Student: The target is a saposin B-type domain-containing protein from Percomorphaceae, or possibly one domain of it: MLTDAEAITFCTLCLFIIKKLESLLPKNMTEDAIKKVMGEVCNLMPEHYKDQCDDFINKYGVEIVEFLLSSAAPHTICTLLHLCLFNEQPVPGLSLLLYS

The starting binder is an antibody Fv: VH: EVKLVESGGGLVKPGGSLKLSCTASGILYIDYAQSWVRQIPEKRLEWVASIFMFENEKYPDSVKGRFTISRDNVRNILYLQMSSLRSEDTALYYCARPYRKEYWGQGTLVTVSS VL: DIVMTQAAFSNPVTLGTSASISCRSTKSIFDLLYLPRLYWYLQKPGQSPQLLIYQADTKKSGVPDRFSSSGSGTDFTLRISRVEAEDVGVYYCAQRLPDPYTFGGGTKLEIK

Where do they meet?

Tutor: Mainly along an acidic, helical stretch of the target. I mark binder residues HC or LC for the heavy or light chain, numbered sequentially along each. HC R97 and R100 form salt bridges with target D51, R100 also pairs with target D54, and HC Y99 hydrogen-bonds to target D55. HC M53 and F54 cover a hydrophobic patch around target F10, while LC Y34 rests against target G61. All structures and effects on binding here are computed predictions, not measurements.

Student: Let's call the best design so far the parent. What does LC Y34E do?

Tutor: Predicted affinity is lower, so the starting design remains the parent. The tyrosine lies against target G61, where the lack of a side chain leaves room for a ring. The glutamate mutant cannot be placed reliably, so losing that packing is only a possible explanation.

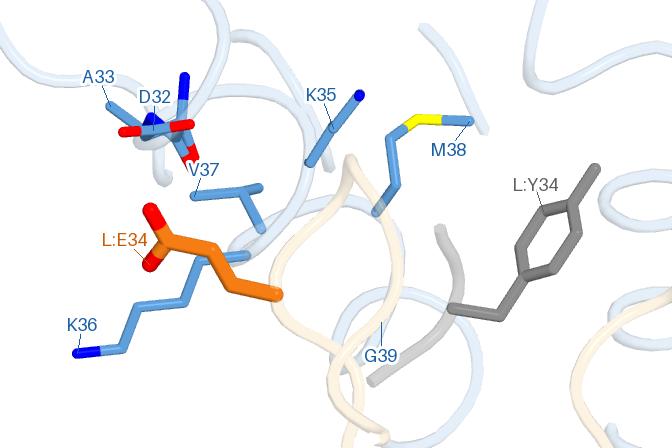
LC Y34E is overlaid on the parent's pose near target K35, K36 and M38, with the old side chain gray, the new one orange and target residues blue. In every panel, a dashed line is a polar contact in that particular model; the text follows the consensus of the predictions, so the two can differ.

Student: And LC Y34Q?

Tutor: Predicted binding is reduced again, and the tyrosine stays. This pose is also too uncertain to interpret. Since glutamine is neutral, charge alone is unlikely to explain both results, and the missing ring may be the common cause.

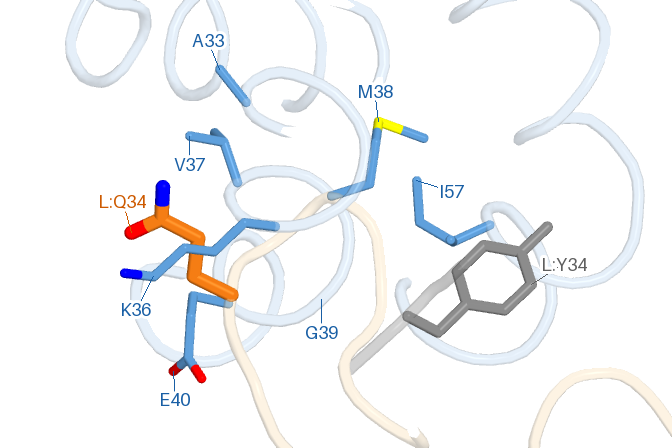
LC Y34Q is overlaid on the parent's pose near target K36, M38, G39 and I57.

Student: What about LC L32Y?

Tutor: Predicted affinity increases, and this mutant becomes the parent. The leucine has no consistent partner. The tyrosine lies against target G61 and V62 and hydrogen-bonds to the backbone of target I57, while its own backbone bonds to target K35. Elsewhere, the HC A33 backbone gains a hydrogen bond to target D55. A longer side chain with a polar tip seems to reach surface that leucine misses.

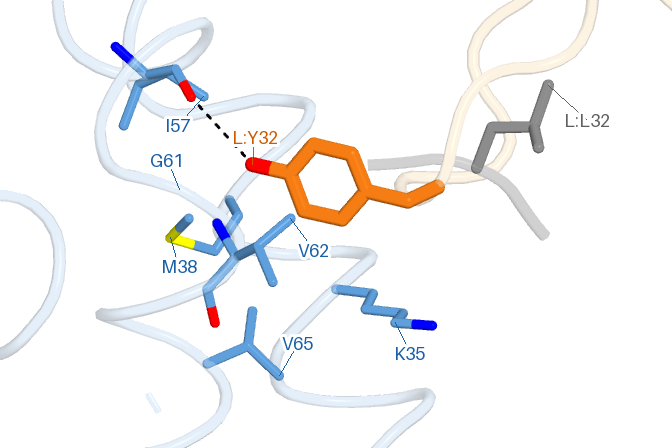
LC L32Y is shown with target K35, I57, G61 and V62.

Student: How does HC L28T fare?

Tutor: It is predicted to be tolerated, with no clear gain, so the parent keeps leucine. The leucine rests against target D4, which the shorter threonine only grazes. HC F52 and M53 gain contacts with target D55, while HC A33 loses its bond there. These shifts may offset one another, or the D4 contact may matter little.

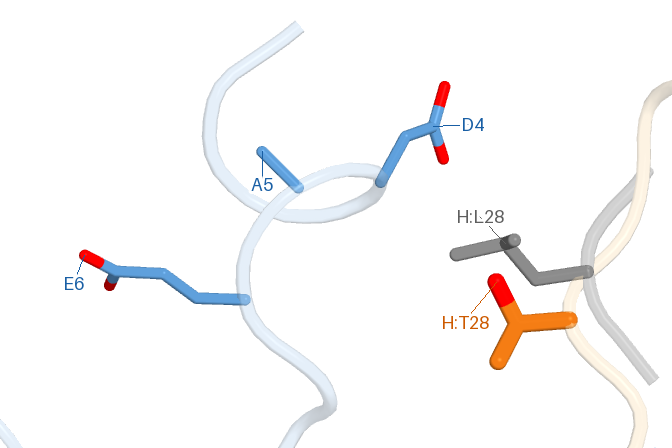
HC L28T is shown beside target D4, A5 and E6.

Student: What happens with HC P98G?

Tutor: Predicted affinity is much higher, and the mutation is carried forward. Proline and glycine both merely brush target D51, so direct contact doesn't explain it. Around them, HC Y32 and F52 now press against target D55 and the HC M53 backbone hydrogen-bonds to it, although HC R97 loses its salt bridge to target D51. Proline restricts the backbone, whereas glycine allows unusual conformations and takes little space. That may let the heavy-chain loops settle better on the helix.

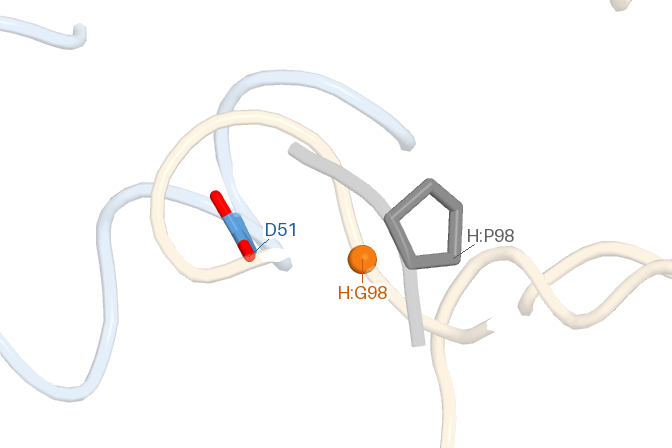
HC P98G is shown next to target D51.

Student: What does HC G98R do at that position?

Tutor: It is predicted to be severely damaging, so glycine stays. Arginine might seem a natural partner for target D51, which glycine hardly reaches, but no dependable pose emerges. Its bulk or its reduced backbone freedom may disturb the loop.

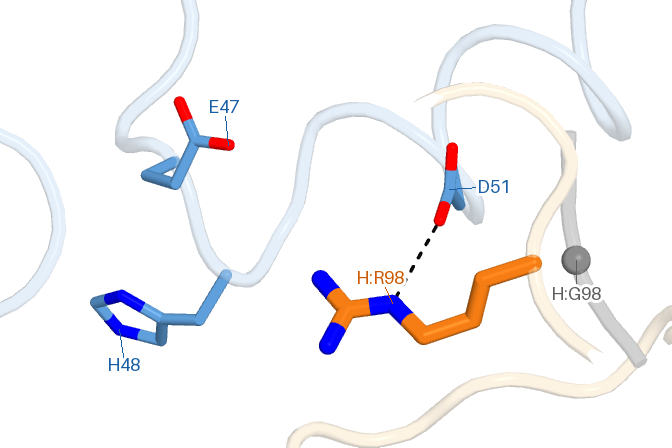
HC G98R is shown with target E47, H48 and D51.

Student: And HC G98I?

Tutor: Predicted affinity decreases, and the parent stands. Isoleucine finds no lasting contact. HC Y32 and A33 lose their contacts with target D55, and the HC Y99 backbone loses its bond to target D51. The HC R97 salt bridge returns without rescuing the mutant. Proline, arginine and isoleucine all trail glycine, suggesting that this position serves the loop's shape.

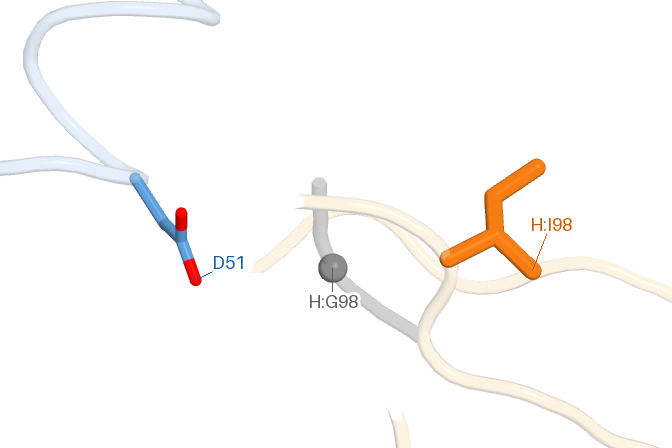
HC G98I is shown next to target D51.

Student: How about HC F52H?

Tutor: That mutation is predicted to be harmful and is dropped. Histidine still lies against target D55, as phenylalanine does, and even adds a hydrogen bond. However, HC A33 loses its bond to D55, and HC M53 comes away from target L13 and Q52. The phenylalanine may help position its neighbours, which the new bond apparently cannot make up for.

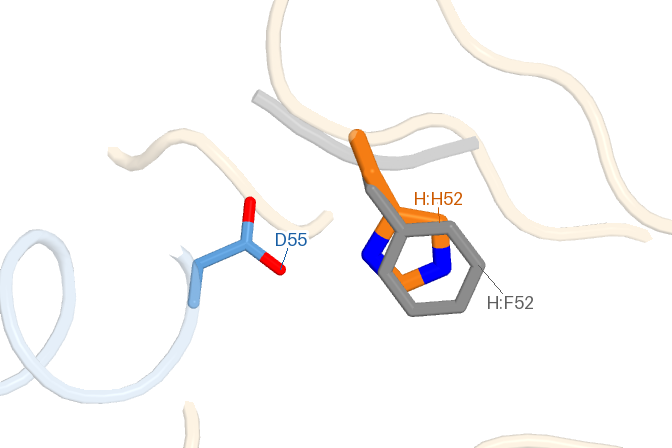
HC F52H is shown beside target D55.

Student: What is the effect of LC L35K?

Tutor: Predicted binding is essentially unchanged, so leucine remains. Both side chains sit against target G39, and lysine adds a hydrogen bond to its backbone. Such a bond may bring little because it competes with water and ties down a flexible side chain.

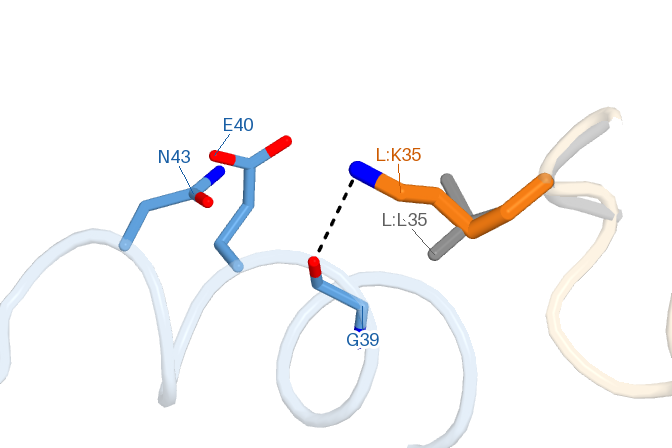
LC L35K is shown with target G39, E40 and N43.

Student: And HC D31S?

Tutor: It is predicted to be harmless but offers no advantage, and it is not kept. The aspartate only skims target Q52, and serine has no regular partner, which fits a peripheral position. HC Y32 and A33 lose their contacts with target D55 here too, so those losses alone probably don't explain a decline in other mutants.

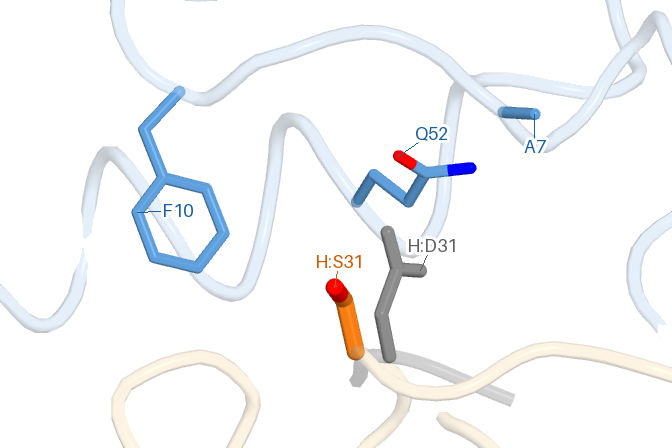
HC D31S is shown with target A7, F10 and Q52.

Student: What comes of HC Y99K?

Tutor: Predicted binding is reduced, so tyrosine is retained. It spreads across target D51, D54 and D55 and hydrogen-bonds to D55 and N58. Lysine keeps the backbone bond to D51 and forms a salt bridge with D55, but the ring's packing disappears, and HC Y32 loses its hold on both of those aspartates. Even on this acidic surface, a broad ring with a hydroxyl appears to be worth more than a complementary charge.

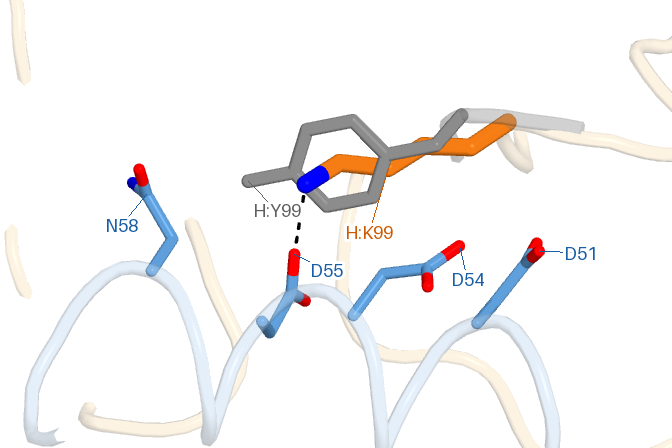
HC Y99K is shown with target D51, D54, D55 and N58.

Student: What about LC L33F?

Tutor: Predicted binding is improved, making this the new parent. Leucine contacts target K35, M38 and G39. Phenylalanine keeps M38 and reaches target I57, G61 and V62, a nonpolar patch that the larger ring plausibly fills better. Its neighbours adjust as well: LC Y32 gives up G61 and settles against target K35 and V65, while LC Y34 picks up target K36.

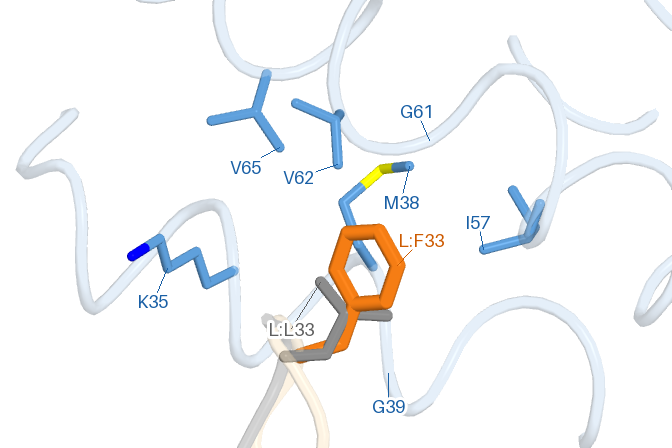
LC L33F is shown with target M38, I57, G61 and V62.

Student: And LC F33S?

Tutor: Predicted affinity is lower, and phenylalanine stays. Serine makes only glancing contact with target K35, M38 and G39, and LC Y32 loses target V65. With phenylalanine ahead of both leucine and serine, this patch seems to reward a large hydrophobic side chain.

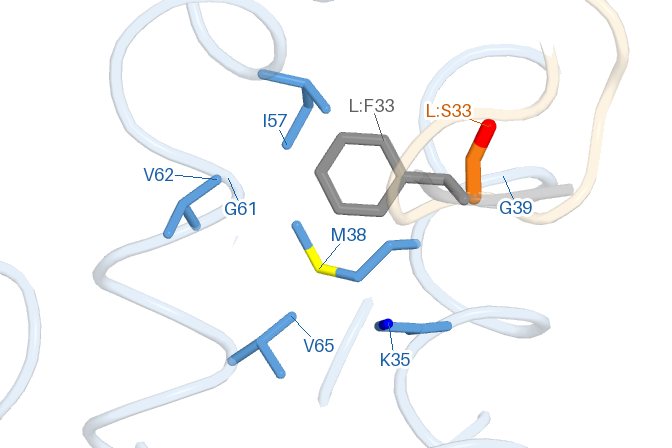
LC F33S is shown with target K35, M38, G39 and V65.

Student: How does HC R100Y turn out?

Tutor: Predicted affinity is about the same, so the parent keeps arginine. The arginine lies along target C42 and K50, hydrogen-bonds to N43 and pairs with D54, but its charge sits close to that of K50. Tyrosine preserves the N43 bond and the backbone bond to target D51, and rests on K50, D51 and D54. Meanwhile, LC R37 takes over the salt bridge to D54. That replacement and the relief of repulsion may balance what is lost.

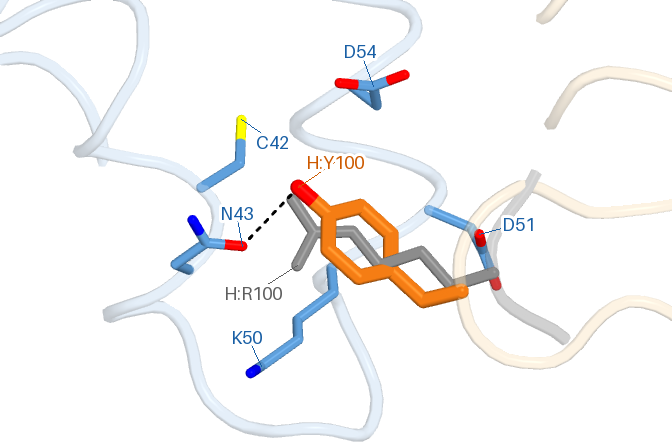
HC R100Y is shown with target N43, K50, D51 and D54.

Student: What does HC R100G do?

Tutor: It is predicted to be damaging and is not adopted. Glycine loses the arginine's packing, hydrogen bonds and salt bridge, leaving only a faint touch on target D51. HC Y99 also loses its hydrogen bond to target D55, and a new contact between HC I30 and target A7 does not compensate. Unlike HC position 98, this one seems to need a substantial side chain.

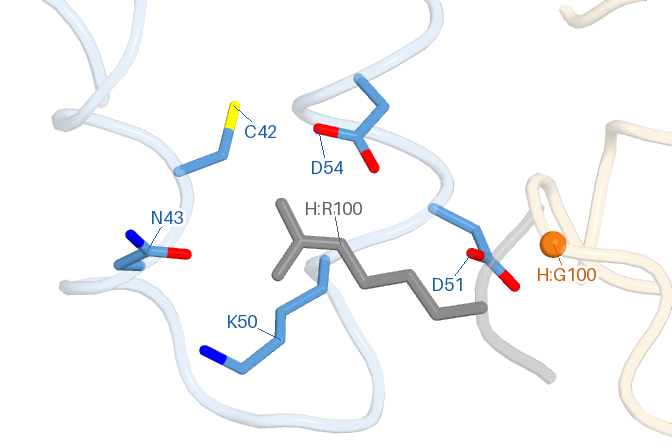
HC R100G is shown with target C42, N43, K50, D51 and D54.

Student: Which design comes out best overall?

Tutor: The one carrying LC L32Y + HC P98G + LC L33F. Its predicted affinity is much higher than that of the starting design, though confidence in the modelled interface is only moderate.

Its sequence is: VH: EVKLVESGGGLVKPGGSLKLSCTASGILYIDYAQSWVRQIPEKRLEWVASIFMFENEKYPDSVKGRFTISRDNVRNILYLQMSSLRSEDTALYYCARGYRKEYWGQGTLVTVSS VL: DIVMTQAAFSNPVTLGTSASISCRSTKSIFDYFYLPRLYWYLQKPGQSPQLLIYQADTKKSGVPDRFSSSGSGTDFTLRISRVEAEDVGVYYCAQRLPDPYTFGGGTKLEIK

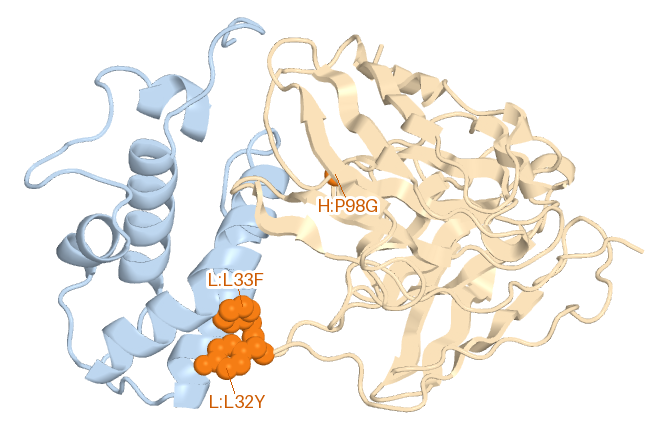
The whole final complex is shown with the target pale blue, the binder pale orange and the side chains that differ from the start as orange spheres.

Student: So what does this target want from a binder?

Tutor: The predictions favor close packing and hydrogen bonds along target D51, D54 and D55. That means tyrosine at HC 99, phenylalanine at HC 52 and a large hydrogen-bonding residue, arginine or tyrosine, at HC 100. Glycine is favored at HC 98, probably for the loop shape it permits. HC M53 and F54 cover the patch around target F10, although no mutant tests them. On the light chain, the predictions favor aromatic residues: Y32 and F33 over the surface formed by target M38, I57, G61, V62 and V65, and Y34, which ends up beside target D32, K35 and K36.

They disfavor proline or bulky residues at HC 98, very small ones at HC 100 or LC 33, and glutamate or glutamine at LC 34. They also caution against giving up good ring packing just to add a salt bridge or hydrogen bond, however inviting the target's acidic residues look.